Editing a minibinder against an NTF2 family protein

The target was a nuclear transport factor 2 family protein from Tessaracoccus defluvii, possibly a single domain of it. Its binding site combined a helical surface rich in glutamate with neighboring strands and a loop. The binder had 65 residues. All structures here were computed, and every verdict on binding is a prediction from a modelled interface rather than a measurement.

Target sequence: MVESYPADLPTGDPESAAIVAGWQEYFRVYEKYAADPLGYSDFSELMYVTTGDEANEVLDGIAHLREEDLRVEGGLQIRDVSVSTPVPDDLGIRTATVKFCSDSSRVRLFRISTGERVLVERTLLEAFTMEEGADGKWRVAKVRNQAASC

Starting binder: MKLNEEEKERLAPVLEQAIRDGRITEQEAREQKRGADTGWYDRSLFRKLPRSFLREMGIYQMFYP

Folding the sequences together gives this model.
């Protein structure tokens, strides 16, 4: 679970609110799977929150957690969220970018086999490309990251 | 973090090998080079490179927990 979102999310108009909703739902789904990487064999919920190659990227991330004997239990802090004005891409698909700071300093990692706490601290500037689906829902299509002290 | 010139020189042969192996296209390699110049890294593209290389470059944790 995301530990905190800023109080002033950019949801002032209906379209920005829809983009933010899809972006927040992506984190809910991702963190559900990451909290219990061995507990799921059905990842169909990804189809509601990702598009393009991003579903496969989430599956690869869960597989990596399994390989490393890790699970992730909350603590992500998000700050400084902005949402771009949607524009069509080269194929006519409406896209927008959500940029934000993600701070992992309170994220809890555990060894699955032993319960041992593993410490991680990093802060990233992130840029998620969101795409509007034919159903009107916004999904995460691409993730770009930059190391930062935000 | 942008890569310095020495780090970019180490990246070039890894990208060339990934192209030869069919893991990435030349266009994808150009996008990865742009990421190294700007410090903005495409997660899906960089996950196609060896994890050991990402660790050596100090960028592994942008793509993996």
């Amino acid at each position: 679970m995301v530990e905190s979102y800023p109080a002033d999310l950019p949801t002032g108009d209906p379209e920005s609110a829809a983009i933010v909703a899809g972006w927040q739902e992506y984190f809910r789904v991702y963190e559900k799977y990451a909290a219990d990487p061995l507990g799921y064999s059905d990842f169909s919920e990804l189809m509601y929150v990702t598009t393009g190659d991003e579903a496969n990227e989430v599956l690869d991330g869960i597989a990596h957690l399994r390989e490393e004997d890790l699970r992730v239990e909350g603590g992500l802090q998000i700050r400084d969220v902005s949402v771009s004005t949607p524009v069509p891409d080269d194929l006519g698909i409406r896209t927008a970018t959500v940029k934000f700071c993600s701070d992992s300093s309170r994220v809890r990692l555990f060894r699955i086999s032993t319960g041992e706490r593993v410490l991680v601290e990093r802060t990233l500037l992130e840029a998620f490309t969101m795409e509007e689906g034919a159903d009107g829902k916004w999904r995460v299509a691409k993730v770009r990251n930059q190391a930062a002290s935000c | 973090m942008k890569l310095n010139e020495e780090e970019k020189e180490r990246l070039a042969p890894v990208l060339e090998q990934a192209i030869r192996d069919g893991r990435i296209t030349e266009q994808e390699a150009r996008e990865q080079k742009r990421g190294a110049d700007t410090g903005w890294y495409d997660r899906s593209l960089f996950r196609k490179l060896p994890r050991s290389f990402l660790r050596e470059m100090g960028i592994y944790q942008m793509f993996y927990p």

Each design was built on the best one so far, the reference, and compared with it. Edited positions always belong to the binder.

The first design was S44A+Q61S. S44, in helix 3, lay against target E57, while Q61, in helix 5, leaned on target R122 and made a backbone hydrogen bond to it. Computed against the starting reference, the pair was negative for binding. A44 still touched E57, and S61 kept the hydrogen bond but lost the packing. Smaller contacts shifted elsewhere too. The shorter side chain at 61 may have been the cost, though the edits were not separated.

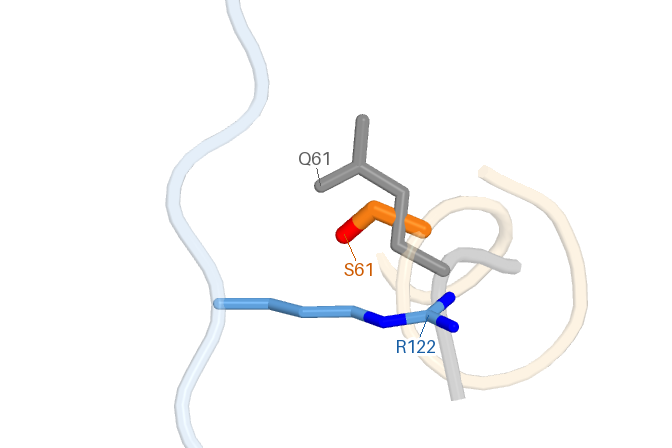
Q61S beside target R122, with the old side chain in gray, the new one in orange and target residues in blue. Each close-up shows one of several predicted models, with close polar atoms joined by dashes; the description keeps to bonds found in a majority of the models.

S44A+R51K combined the same edit beside E57 with one in helix 4, where R51 rested on target H64 and formed a salt bridge with target E67. This binder was predicted to bind better and became the reference. K51 kept the salt bridge and now hydrogen-bonded to H64, and binder D42 gained packing against target K142. Lysine may have fitted between the histidine and the glutamate more easily than arginine, but S44A could have contributed.

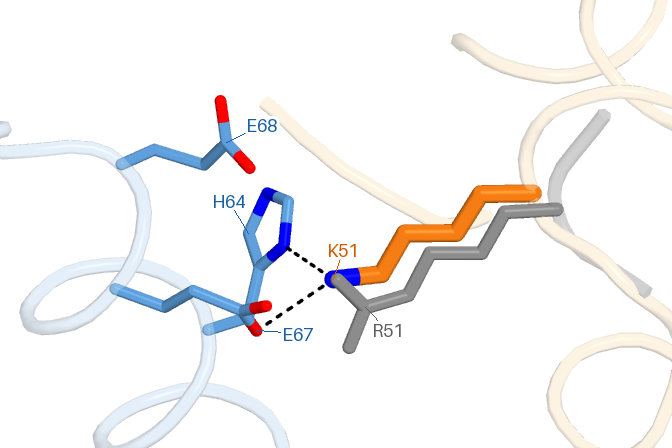
R51K with target H64, E67 and E68.

In Q61K+Y64Q, both original residues made backbone hydrogen bonds to target R122, and binder Y64, in the C-terminal loop, also lay on target H64. Predicted binding was far worse than that of the reference. The backbone bonds survived, but Q64 no longer covered the histidine. Losing that aromatic contact was a plausible cause, as was placing a positive lysine near R122.

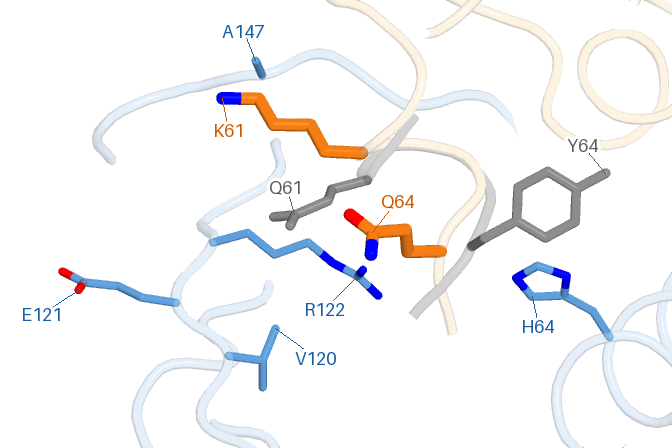
Q61K+Y64Q among target H64, V120, E121, R122 and A147.

E5P+R47F changed E5, which had no lasting target contact from helix 1, and R47 in helix 3, which bound target E57 through both a salt bridge and a hydrogen bond to its backbone. The modelled complex was much less stable. F47 spread across target E57, D60, G61 and H64, yet made neither polar interaction. An uncharged ring was probably a poor trade on this acidic patch, although proline might also have disturbed helix 1.

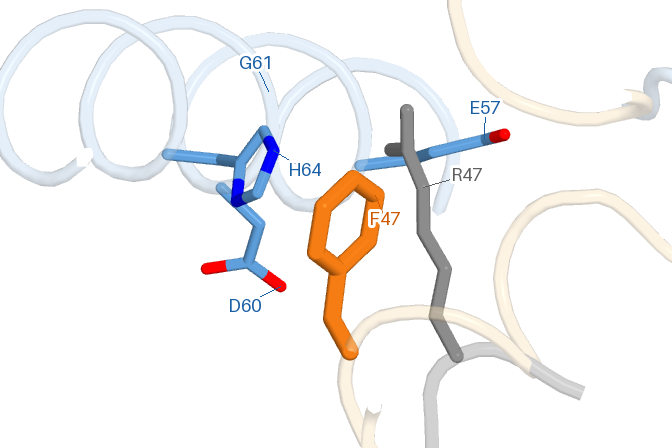
R47F against target E57, D60, G61 and H64.

Y41R+R47K revisited that arginine along with Y41, a loop residue whose main chain paired with that of target N145. There was reason to expect much weaker binding. R41 preserved the pairing, and K47 kept the salt bridge but missed the E57 backbone. Charge alone may therefore have been insufficient at 47, where arginine's guanidinium offers more hydrogen-bond donors. The tyrosine could also have mattered for the loop's shape.

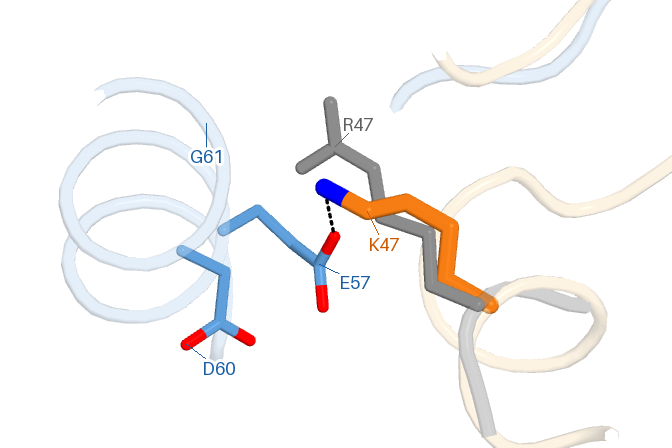
R47K near target E57, D60 and G61.

Q32M+F46W involved residues in helices 2 and 3, neither in regular contact with the target. The computed outcome was positive for binding, and this design became the reference. The new side chains stayed off the target too, and the only added contact was binder P65 against target L109. The contacts did little to explain the gain. Better packing within the binder was one possibility, with neither edit singled out.

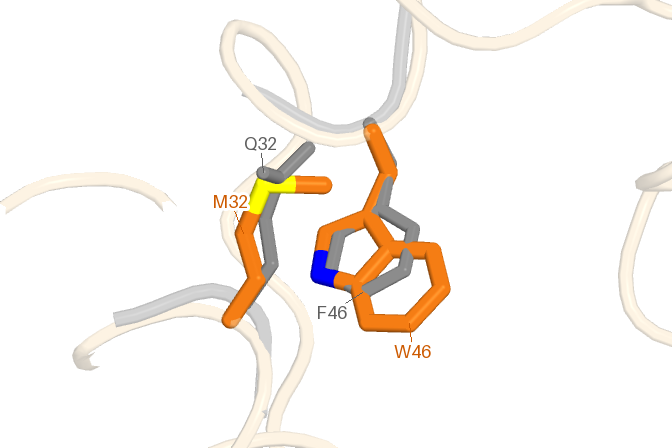
Q32M+F46W, with no target residue close enough to be drawn.

R23K+M62Q paired a loop residue lacking steady target contacts with M62 in helix 5, which nestled against target L124, Q146 and A147 and made a backbone hydrogen bond to N145. The binder was predicted to bind about as well as before, so the reference stayed. Q62 retained L124 and the backbone bond, gave up Q146 and A147, and added a hydrogen bond to N145. The polar gain may have offset the lost packing.

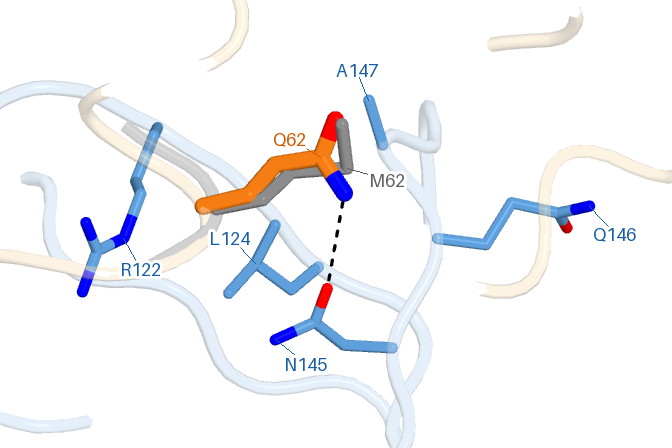
M62Q with target R122, L124, N145, Q146 and A147.

G39R+Q61E altered a loop glycine that only grazed target N145 and Q146, together with the glutamine whose backbone held target R122. Modelled binding fell far below that of the reference. R39 reached Q146 and E61 kept the backbone bond, but formed no salt bridge with R122 despite the complementary charge. Binder P65 also moved from target L109 to L65. A side chain at 39 may have strained a loop suited to glycine, though the contacts did not establish this.

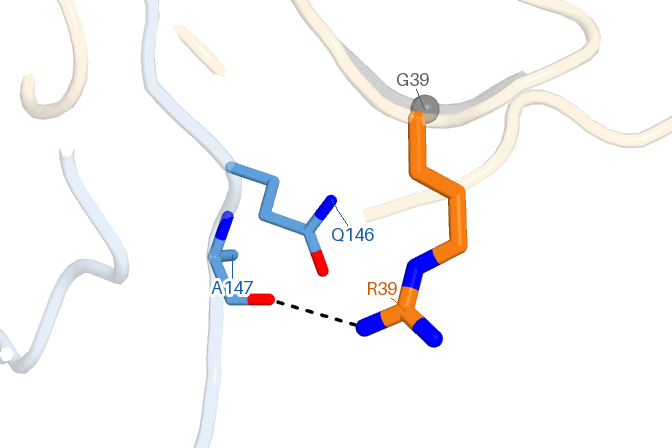
G39R beside target Q146 and A147.

Y41Q+M62F replaced the tyrosine paired with the main chain of target N145 and the methionine lying on target L124, Q146 and A147. The predicted complex was considerably less stable. Both positions kept their backbone bonds, but F62 lost Q146, and the binder's own M1 moved against Q146 and A147. A rigid ring may have fitted less well than methionine. Y41 had again been removed in a poor design with its pairing intact, hinting at a structural role for its side chain.

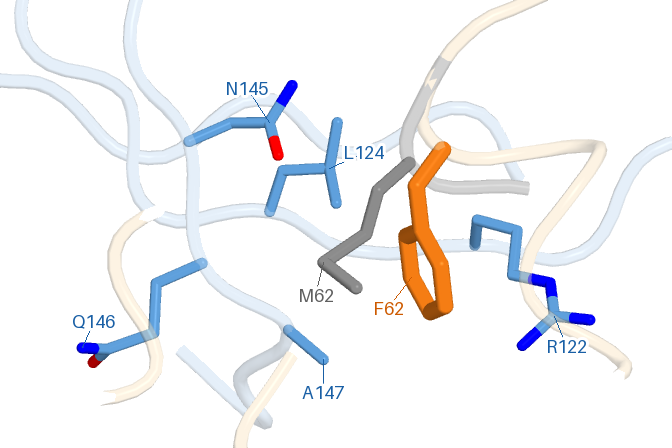
M62F with target R122, L124, N145, Q146 and A147.

R43N+Y64A changed the tyrosine on target H64 and a well-connected arginine in helix 3. R43 hydrogen-bonded to target Y26, formed a salt bridge with E54, and both packed against V143 and paired with its main chain. Binding was expected to be far weaker. N43 held only V143, and A64 kept its backbone bond to R122 while leaving H64. Both side chains were apparently too short to reach the old partners, and either loss could have dominated.

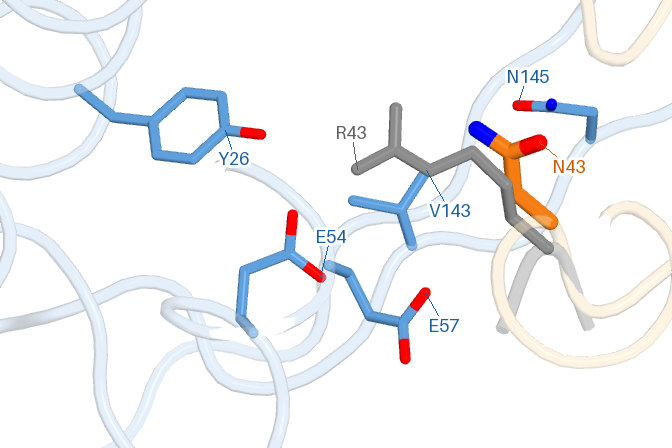
R43N among target Y26, E54, E57, V143 and N145.

K51A+M62F removed the lysine linking target H64 and E67 and again replaced the methionine beside target L124. The calculation came out negative for binding. A51 made no lasting contact and F62 again lost Q146, while binder R55 found a salt bridge with target E68, perhaps in partial compensation. The drop was smaller than with Y41Q+M62F, which suggested that phenylalanine alone did not account for that earlier result.

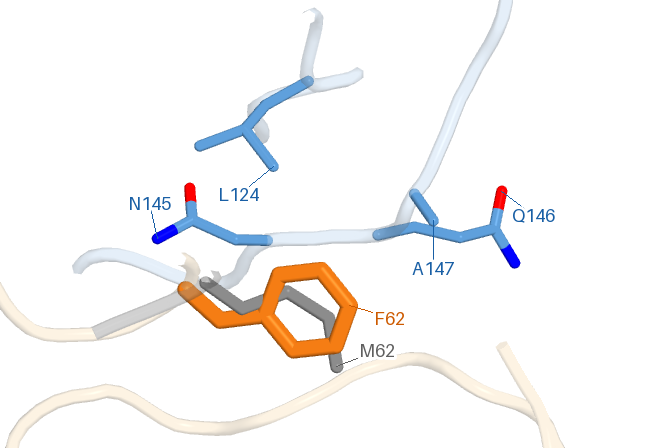
M62F beside target L124, N145, Q146 and A147.

E31V+D42A took out E31, in helix 2 and without a steady target partner, and D42, a loop residue salt-bridged to target K142. The binder was predicted to bind much worse, and it could not be placed reliably on the target, so its new contacts were unknown. Losing the charge pair was the obvious suspect. An aspartate just before a helix can also cap it, and valine might have destabilized helix 2.

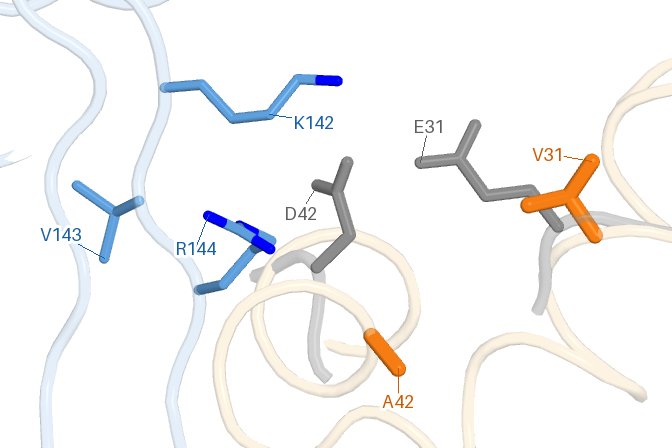
E31V+D42A laid onto the earlier design's pose, with target K142, V143 and R144.

G39S+R43Q changed the glycine skimming target N145 and Q146 and the arginine that reached target Y26, E54 and V143. Computed binding was worse than that of the reference. S39 gained packing and a backbone hydrogen bond with Q146. Q43 kept V143 and added a hydrogen bond to N145, but lost Y26 and E54. The new bonds may have softened the loss of the arginine without making up for it.

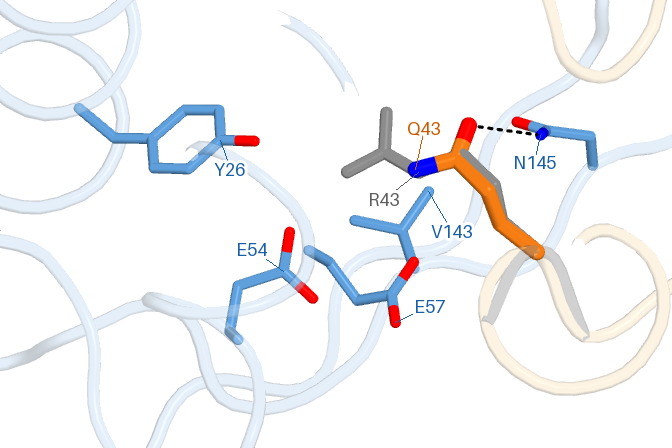
R43Q among target Y26, E54, E57, V143 and N145.

G39K+R43G addressed the same glycine near target Q146 and the same arginine between target Y26 and E54. The modelled complex was far less stable. K39 touched Q146, but G43 merely brushed E57 and V143, without even the main-chain pairing, and binder R47 lost its bond to the E57 backbone. Glycine probably loosened helix 3 as well as removing the side-chain contacts, and K39 may have added to the cost.

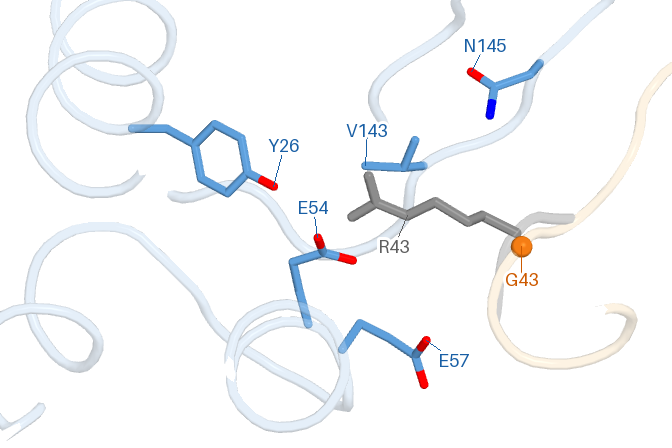
R43G with target Y26, E54, E57, V143 and N145.

E31A+G39L combined the helix 2 glutamate, which had no regular target contact, with the glycine at the edge of target N145 and Q146. Much weaker binding was predicted. A31 stayed clear of the target, L39 lay against Q146, and binder P65 lost target L109. These contacts hardly explained so large a drop. Every replacement of G39 had accompanied a loss, the mildest with serine, consistent with a loop intolerant of bulk. E31 might also have supported the binder's fold.

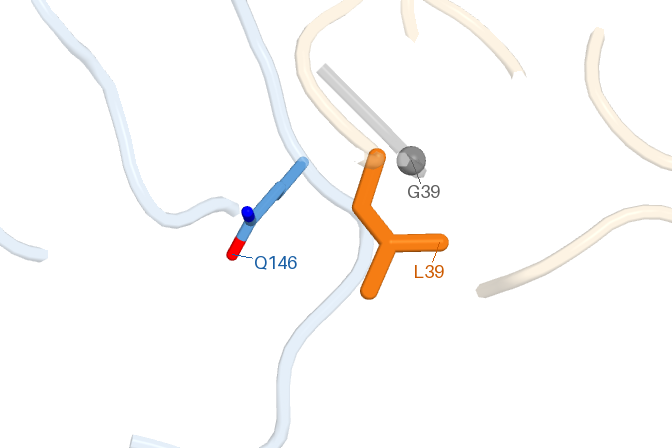
G39L beside target Q146.

R43H+P65K changed the arginine bound to target Y26, E54 and V143 and the terminal proline resting on target H64 and L109. The computed effect on binding was strongly negative. H43 retained only V143, K65 scarcely reached target Y30 and L109, and binder R47 again lost the E57 backbone. Like the other replacements at 43, histidine missed Y26 and E54, probably lacking the reach and dependable charge. The lost proline packing may have compounded this.

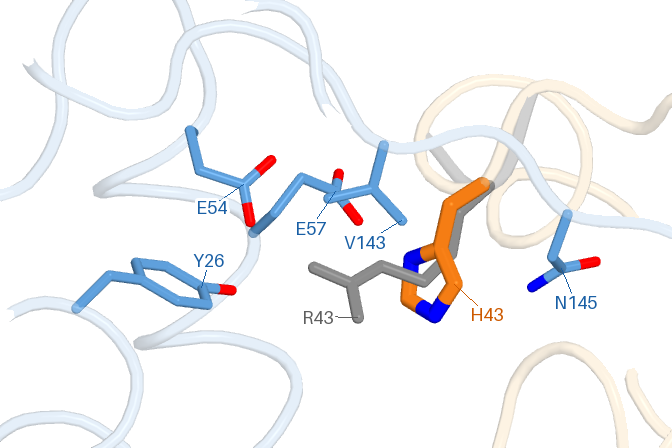
R43H among target Y26, E54, E57, V143 and N145.

The best design overall was the one produced by Q32M+F46W, which also carried S44A+R51K. It was predicted to bind better than the starting binder, with a confidently modelled interface.

Final binder: MKLNEEEKERLAPVLEQAIRDGRITEQEAREMKRGADTGWYDRALWRKLPKSFLREMGIYQMFYP

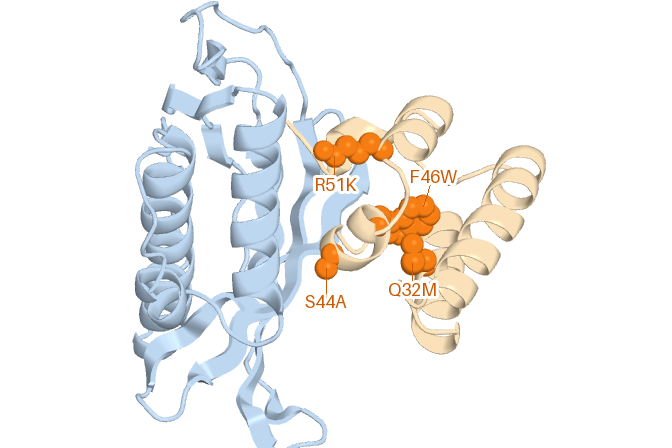
The final complex, with the target in pale blue, the binder in pale orange and side chains that differ from the start as orange spheres.

Since all edits came in pairs, single-position preferences remained inferences. Along the target's strands, the predictions favored keeping the binder's 39–43 segment intact: glycine at 39, tyrosine at 41 with its main chain paired to N145, an acid at 42 for K142, and arginine at 43 to reach Y26 and E54 while holding V143. W40 lay across target residues 125–127 and 144–146 but was never edited. On the helical surface, they favored arginine at 47 for E57, with a small alanine at 44, and lysine at 51 for H64 and E67.

Toward the binder's C terminus, the predictions favored glutamine at 61 beside target R122, flexible methionine or glutamine at 62 against L124, tyrosine at 64 on H64, and proline at 65 near L109. Methionine at 32 and tryptophan at 46 were favored together despite lying off the interface. They argued against bulk at 39, a charge at 61, a ring at 62, and trading the salt-bridging side chains for shorter or uncharged ones, even when the replacement touched more of the target.